The target is a bacterial transferase hexapeptide repeat protein from Bacteroidota.

Target sequence: MKHKLLLLYSWFVRTLLIWLPDVPFIMRFRGWLYGLGMKSCGKNFQVAHSASLQGVENFIVGRNAYLANQVIVLASTIVHIEDEVMIAPNSVLVTGNHTLHNGTFRYASAPASSICLRKGAWVAANCTVLAGAILPEGSVLSANSCLHSMKDEMKMQKYSVYGGNPARFIKSIL

Starting minibinder sequence: SEAEEMAEKFSKMSNDEVIEEIEQQENLFSVMFKMMDASDTDGIDFTSEQKERLIEIFLGAALRAIAKFKKSN

A model of the two together, with the target as the first chain:
Amino acid sequence: MKHKLLLLYSWFVRTLLIWLPDVPFIMRFRGWLYGLGMKSCGKNFQVAHSASLQGVENFIVGRNAYLANQVIVLASTIVHIEDEVMIAPNSVLVTGNHTLHNGTFRYASAPASSICLRKGAWVAANCTVLAGAILPEGSVLSANSCLHSMKDEMKMQKYSVYGGNPARFIKSIL
Amino acid sequence: SEAEEMAEKFSKMSNDEVIEEIEQQENLFSVMFKMMDASDTDGIDFTSEQKERLIEIFLGAALRAIAKFKKSN
Repeated sequence: MKHKLLLLYSWFVRTLLIWLPDVPFIMRFRGWLYGLGMKSCGKNFQVAHSASLQGVENFIVGRNAYLANQVIVLASTIVHIEDEVMIAPNSVLVTGNHTLHNGTFRYASAPASSICLRKGAWVAANCTVLAGAILPEGSVLSANSCLHSMKDEMKMQKYSVYGGNPARFIKSIL
Repeated sequence: SEAEEMAEKFSKMSNDEVIEEIEQQENLFSVMFKMMDASDTDGIDFTSEQKERLIEIFLGAALRAIAKFKKSN
């Protein structure tokens, strides 16, 4: 399925269902419609009415994932949202990047890097998740944080709180 | 199941034929709800071709609805 066709499809899914309330059944229906165009999508994927998903062909979504209002995901490459991941309102995931070319950033881009939100992770409200970022299993990205592509330390610290800009390890939850 | 039969039937029809049938017998969302229930509740695993067909049906119906709305305004 072509990328541009799926951009149109995703826009229609969002636009036609924008007026429907965010009750669990409708959120699951919205998630299911998005999931038809995804690389894979588990059951009970719930998506709020004002979420905006682009590049759905690059999504790998697990079971019981939840995307809240005003979540934006721009997937020019793989976005892996594992089982029971929760993304809170107004958070943004972006796999792409831009580079300077002929004095501007408008037309040149660096290679995109995947994002991986491991099983049970929680992206709190108003966060930015950038190209190459990994949020470890059972871990929280604290509200108003920016998670960059990080070293193996971020990847190894499960069940932990991360925060700040750039986000850093704060403490273990266990 | 009814959803499996409907999906198989739609796979053999043109977009215009499917949309016409939906308008006569059911609305777009009712059809899509039935397909979701088959997938999530009854465990029916639609093929990639069936998923692409469902996307085409959704887009075709949406574009026709917009065309009708513009003409009536």

All structures and binding effects described here are computed rather than measured.

## Mutant 1: Ile55

What happens when p.Ile55Val shortens a side chain in the binder's fourth helix?

Result: The replacement is predicted to be harmful. Ile55 rests against target Met1, Tyr9 and Leu36, whereas valine no longer reaches Met1. Contacts elsewhere with target Leu16, Leu17 and Phe25 also drop away, suggesting that one methyl group helps seat the binder.

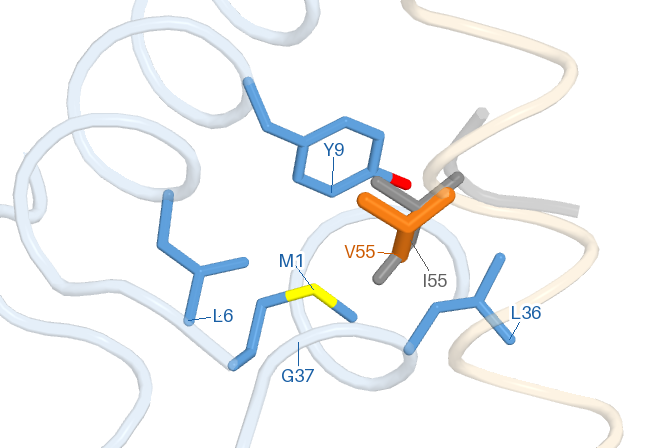
The p.Ile55Val site, with the old side chain gray, the new one orange, and target residues, including Met1, Tyr9 and Leu36, blue. Here and below, any dashes link polar atoms that lie close in one sampled model; the text counts only contacts that most of the models share.

## Mutant 2: Met32 and Met36

Can the binder's third helix accept the charges of p.Met32Lys/p.Met36Glu?

Result: This pair is predicted to be very harmful. Between them, the methionines cover target Phe25, Arg28, Phe29, Trp32 and Leu33, while the mutant cannot be placed reliably. Stripping water from charged groups is probably too costly on this mostly nonpolar patch.

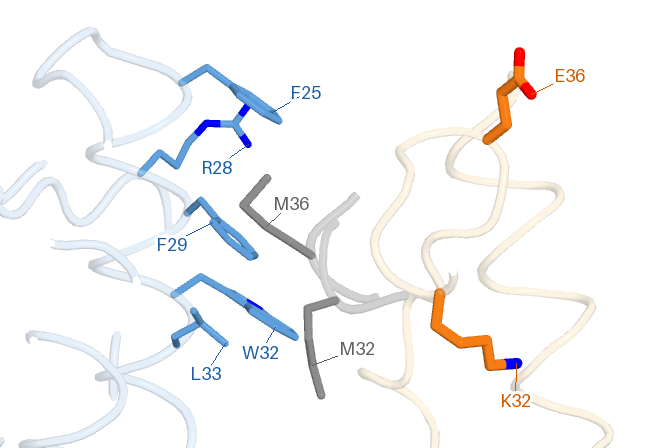
The p.Met32Lys/p.Met36Glu mutant laid onto the parent's pose, near target Phe25, Arg28, Phe29, Trp32 and Leu33.

## Mutant 3: Ser39

How does an aromatic ring in the third helix, p.Ser39Tyr, fare?

Result: It is predicted to be harmful. Serine and tyrosine both touch target Trp32, so the ring gains no new partner, and binder Phe29 loses contact with target Phe29. The rigid bulk may shift the helix.

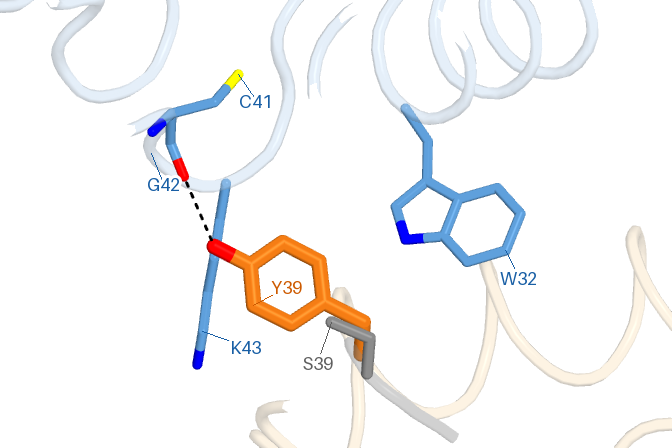
The p.Ser39Tyr site with target Trp32, Cys41, Gly42 and Lys43.

## Mutant 4: Phe46

What does p.Phe46Val do in the loop between the binder's third and fourth helices?

Result: Valine is predicted to be very harmful here. Phe46 lies against target Trp32, but the smaller side chain keeps no stable contact, probably for lack of reach.

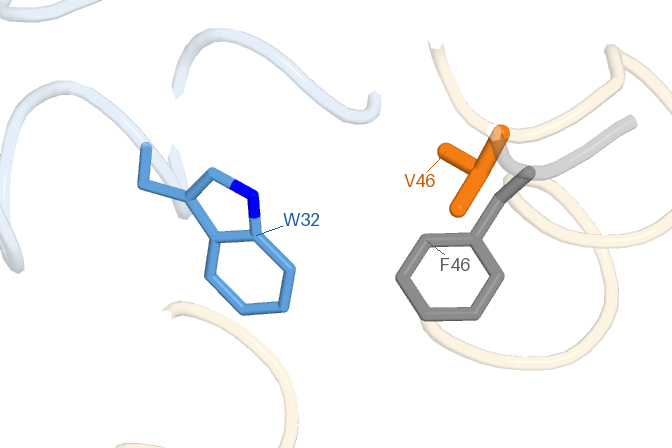
The p.Phe46Val site with target Trp32.

## Mutant 5: Lys51

Does the fourth helix suit the large ring of p.Lys51Trp?

Result: The change is predicted to be strongly harmful. Lys51 leans on target Leu36, and with tryptophan no dependable binding arrangement emerges. The position may need a flexible or positively charged side chain.

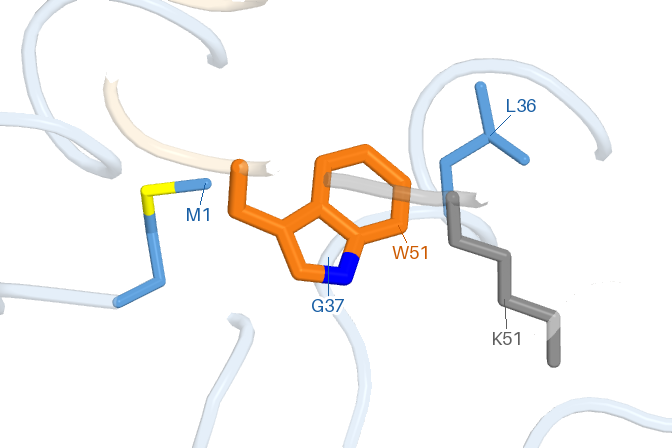
The p.Lys51Trp mutant laid onto the parent's pose, near target Met1, Leu36 and Gly37.

## Mutant 6: Leu63

What if p.Leu63Arg adds a charge farther along that helix?

Result: Arginine is predicted to be very harmful. It gives up leucine's contact with target Phe12 and finds no lasting substitute. Binder Phe33 and Asp37 newly touch target Ile26 and Phe25, respectively, but apparently cannot offset the lost nonpolar packing.

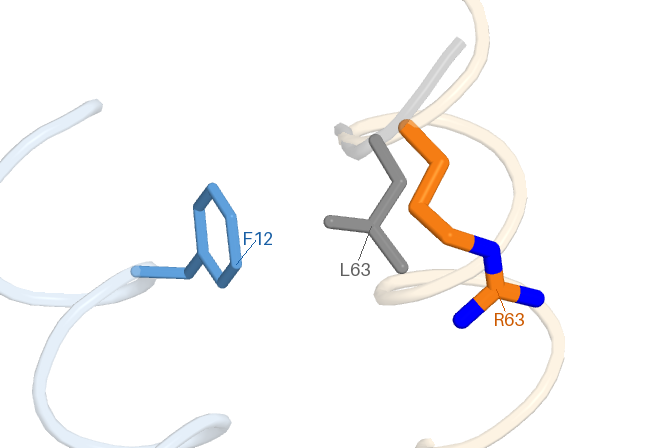
The p.Leu63Arg site with target Phe12.

## Mutant 7: Ala62

What comes of adding a hydroxyl to the fourth helix with p.Ala62Ser?

Result: The replacement is predicted to be helpful, and this mutant becomes the parent. Both small side chains sit against target Phe12, so the contacts do not explain the gain.

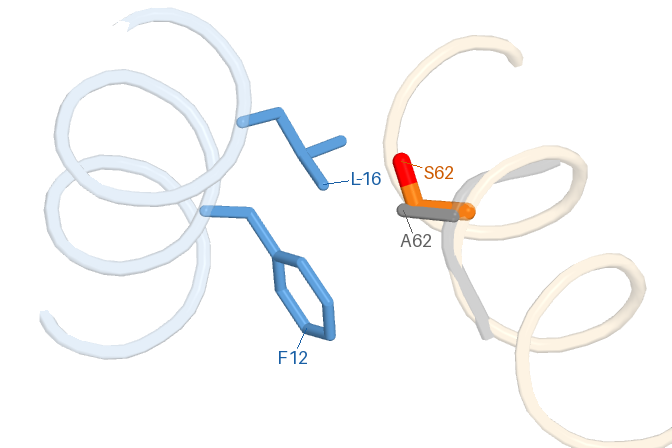
The p.Ala62Ser site with target Phe12 and Leu16.

## Mutant 8: Ala38

How does the parent respond to extra nonpolar bulk in the third helix, p.Ala38Leu?

Result: Leucine is predicted to be harmful. Neither residue touches the target consistently, so the added bulk brings no packing against it. Why the design suffers is unclear from the contacts.

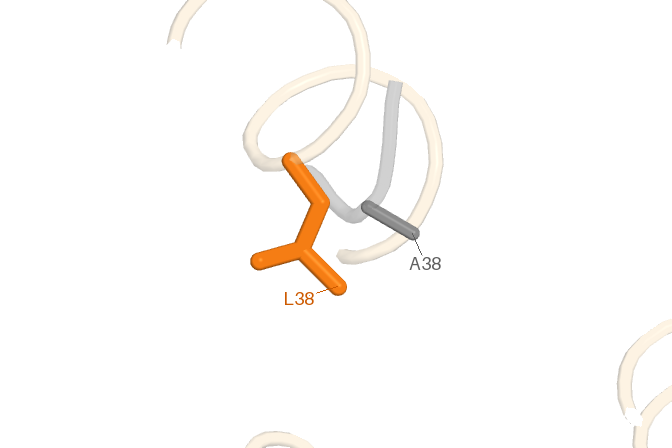
The p.Ala38Leu site, with no target residue close enough to draw.

## Mutant 9: Phe46

Can a long, flexible side chain stand in for the loop's ring, as in p.Phe46Met?

Result: Methionine is predicted to be very harmful. It still reaches target Trp32, so reach alone cannot account for both this and the valine outcome. A flat aromatic ring may be what suits the tryptophan.

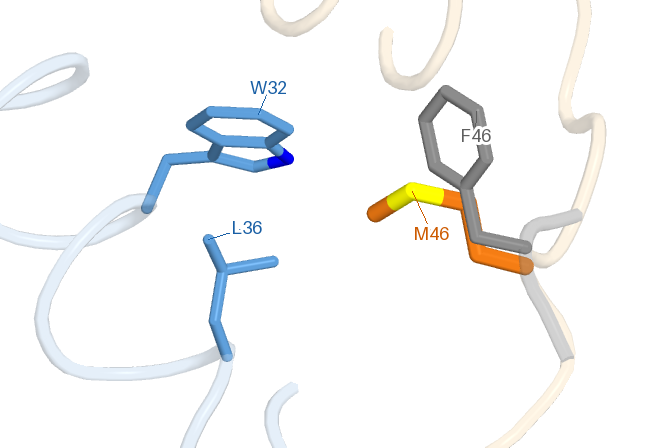
The p.Phe46Met site with target Trp32 and Leu36.

## Mutant 10: Phe46 and Ile55

What follows when p.Phe46Ala/p.Ile55Leu changes the loop and fourth helix together?

Result: The combination is predicted to be strongly harmful. Alanine lets go of target Trp32, and leucine keeps target Tyr9 and Leu36 but misses Met1, as binder Glu52 now does too. Both changes echo earlier mutants, though their shares cannot be separated.

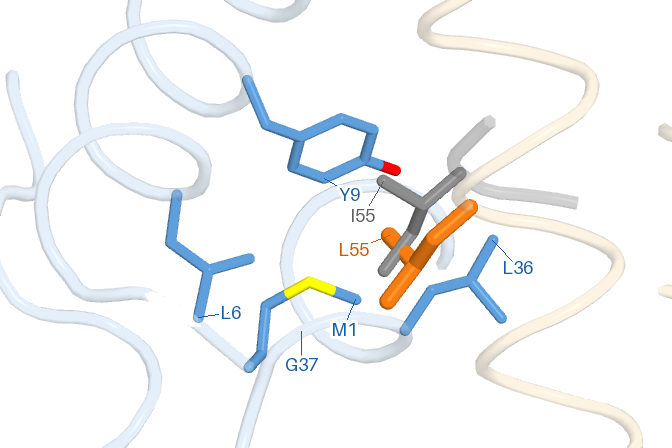
The p.Ile55Leu site with target Met1, Tyr9 and Leu36.

## Mutant 11: Phe29

Does an aliphatic side chain serve in the third helix, as in p.Phe29Leu?

Result: The swap is predicted to be harmful. In this parent, binder Phe29 spans target Leu16, Leu17 and Phe29. Leucine retains only the last, suggesting that the ring's breadth matters.

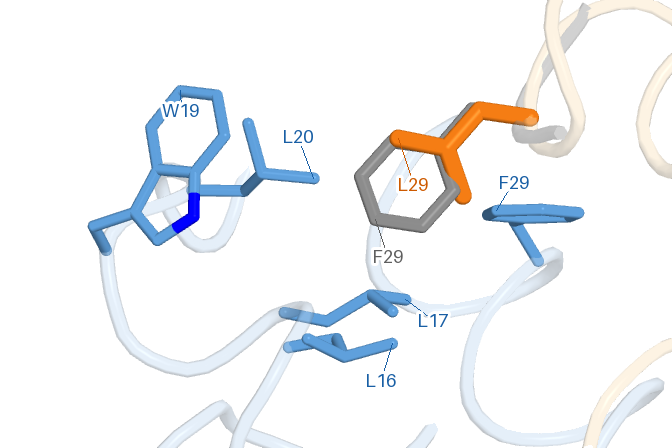
The binder's p.Phe29Leu site with target Leu16, Leu17 and Phe29.

## Mutant 12: Ser39

What is the effect of removing a third-helix hydroxyl with p.Ser39Ala?

Result: This is predicted to be very harmful. Serine only grazes target Trp32 and Lys43, and alanine has no persistent partner. Such faint contacts do not explain so large an effect.

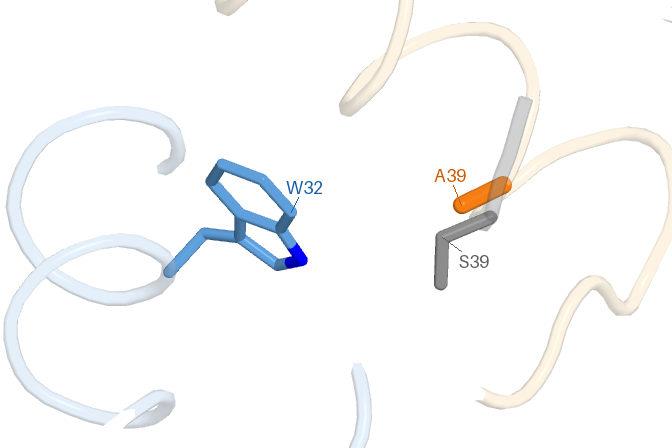
The p.Ser39Ala site with target Trp32.

## Mutant 13: Phe29 and Met36

What if p.Phe29Leu/p.Met36Trp removes one ring from the third helix and adds another?

Result: Together they are predicted to be very harmful. Leu29 keeps target Leu16 but loses Leu17 and Phe29. Trp36 adds target Arg28 to methionine's partners, Phe25, Phe29 and Trp32. Since p.Phe29Leu alone costs less, tryptophan probably adds to the damage, perhaps through crowding.

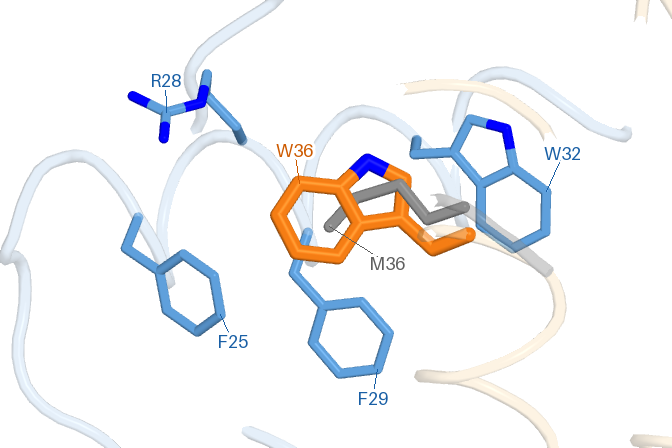
The p.Met36Trp site with target Phe25, Arg28, Phe29 and Trp32.

## Mutant 14: Phe29

How does a small polar side chain, p.Phe29Ser, compare with the parent's ring?

Result: Serine is predicted to be harmful. The ring's contacts with target Leu16, Leu17 and Phe29 vanish, and binder Phe46 leaves target Trp32 while binder Leu54 meets it. As with leucine, reduced nonpolar coverage is a plausible cause.

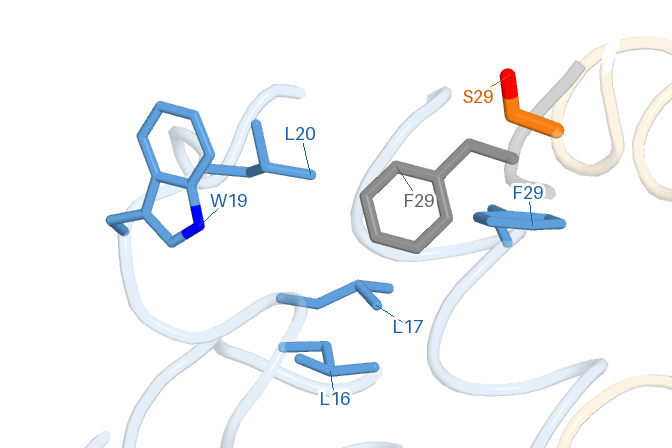
The binder's p.Phe29Ser site with target Leu16, Leu17 and Phe29.

## Mutant 15: Met36 and Leu59

What does p.Met36Ala/p.Leu59Ile do across the third and fourth helices?

Result: The pair is predicted to be strongly harmful. Ala36 keeps target Phe29 and Trp32 but loses Phe25. Ile59 keeps target Leu5 and Tyr9 but loses Leu8 and Phe12. Thinner packing on either helix, or both, could be responsible.

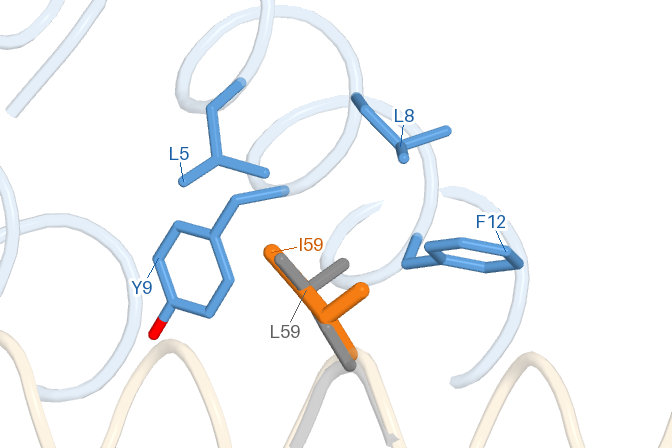
The p.Leu59Ile site with target Leu5, Leu8, Tyr9 and Phe12.

## Mutant 16: Ser39 and Lys51

How do longer side chains on these two helices, p.Ser39Met/p.Lys51Arg, fare?

Result: They are predicted to be helpful, and both join Ser62 in the new parent. Where serine merely brushes target Trp32 and Lys43, Met39 nestles against target Phe25, Arg28, Phe29 and Trp32. Arg51 preserves lysine's contact with target Leu36 and adds a hydrogen bond to its backbone.

Contacts along the third helix rearrange too: binder Leu28 and Met32 take over target Leu16 and Leu17 from binder Phe29. Flexible methionine may fit the aromatic patch in a way tyrosine and alanine cannot, but neither replacement is tested alone.

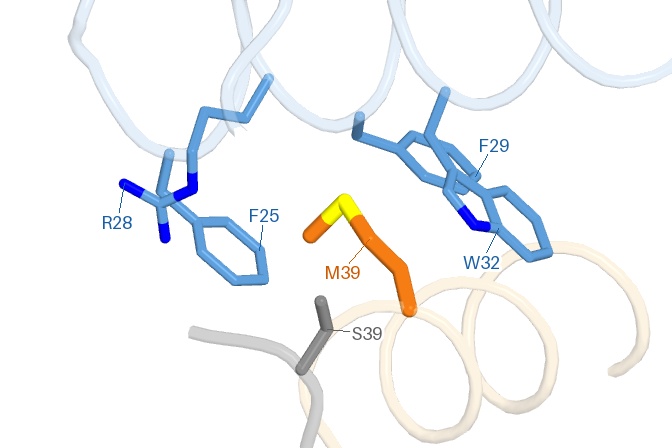
The p.Ser39Met site, with the old binder laid onto the new pose, near target Phe25, Arg28, Phe29 and Trp32.

## Mutant 17: Glu20 and Ile55

What happens when p.Glu20Asp/p.Ile55Val shortens side chains in the second and fourth helices?

Result: This mutant is predicted to be harmful. Binder position 20 has no regular target partner either way, while valine again keeps target Tyr9 and Leu36 but misses Met1. Its earlier outcome makes valine the likelier cause.

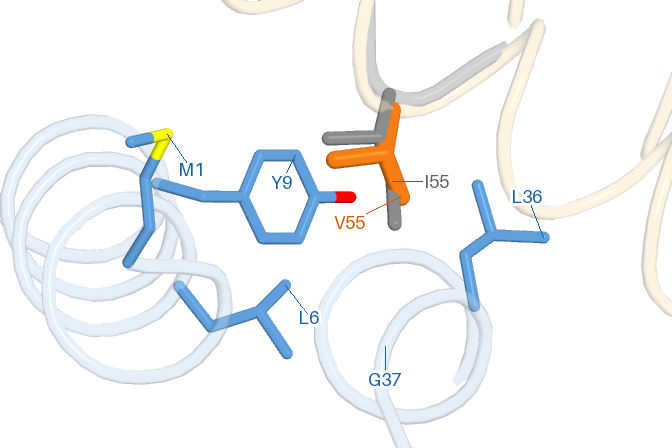
The p.Ile55Val site with target Met1, Tyr9 and Leu36.

## What the predictions favor

The best design carries p.Ser39Met/p.Lys51Arg/p.Ala62Ser and is predicted to be far better than the start.

Final sequence: SEAEEMAEKFSKMSNDEVIEEIEQQENLFSVMFKMMDAMDTDGIDFTSEQRERLIEIFLGASLRAIAKFKKSN

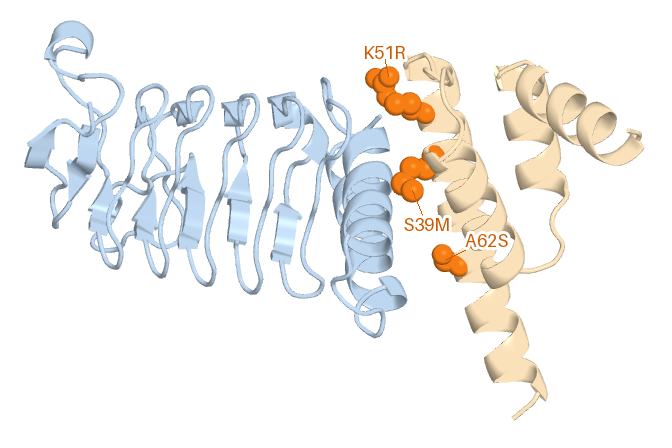
The final complex, with the target pale blue, the binder pale orange, and side chains that differ from the start as orange spheres.

The predictions favor closely fitted nonpolar side chains over the target's helices. On the binder's fourth helix, Ile55 reaches target Met1 where valine and leucine do not, and Leu59 spans target Leu5, Leu8, Tyr9 and Phe12. Binder Phe58, never varied, covers target Tyr9, Phe12, Val13, Leu16 and Leu33. Binder Ser62, Leu63 and Ile66 gather around target Phe12, with serine preferred to alanine.

For the target's aromatic patch of Phe25, Phe29 and Trp32, the predictions favor an aromatic ring at binder position 46 and flexible methionines at 35, 36 and 39, though 35 is never varied. Met39 is supported together with Arg51, which hydrogen-bonds to the backbone of target Leu36. Target Leu16 and Leu17 appear to want nonpolar cover, supplied by binder Phe29 or by Leu28 and Met32.

On the binder, the predictions discourage charging positions 32 and 36 together, arginine at 63, tryptophan at 36 or 51, tyrosine or alanine at 39, leucine at 38, and trading away Phe46 or Ile55.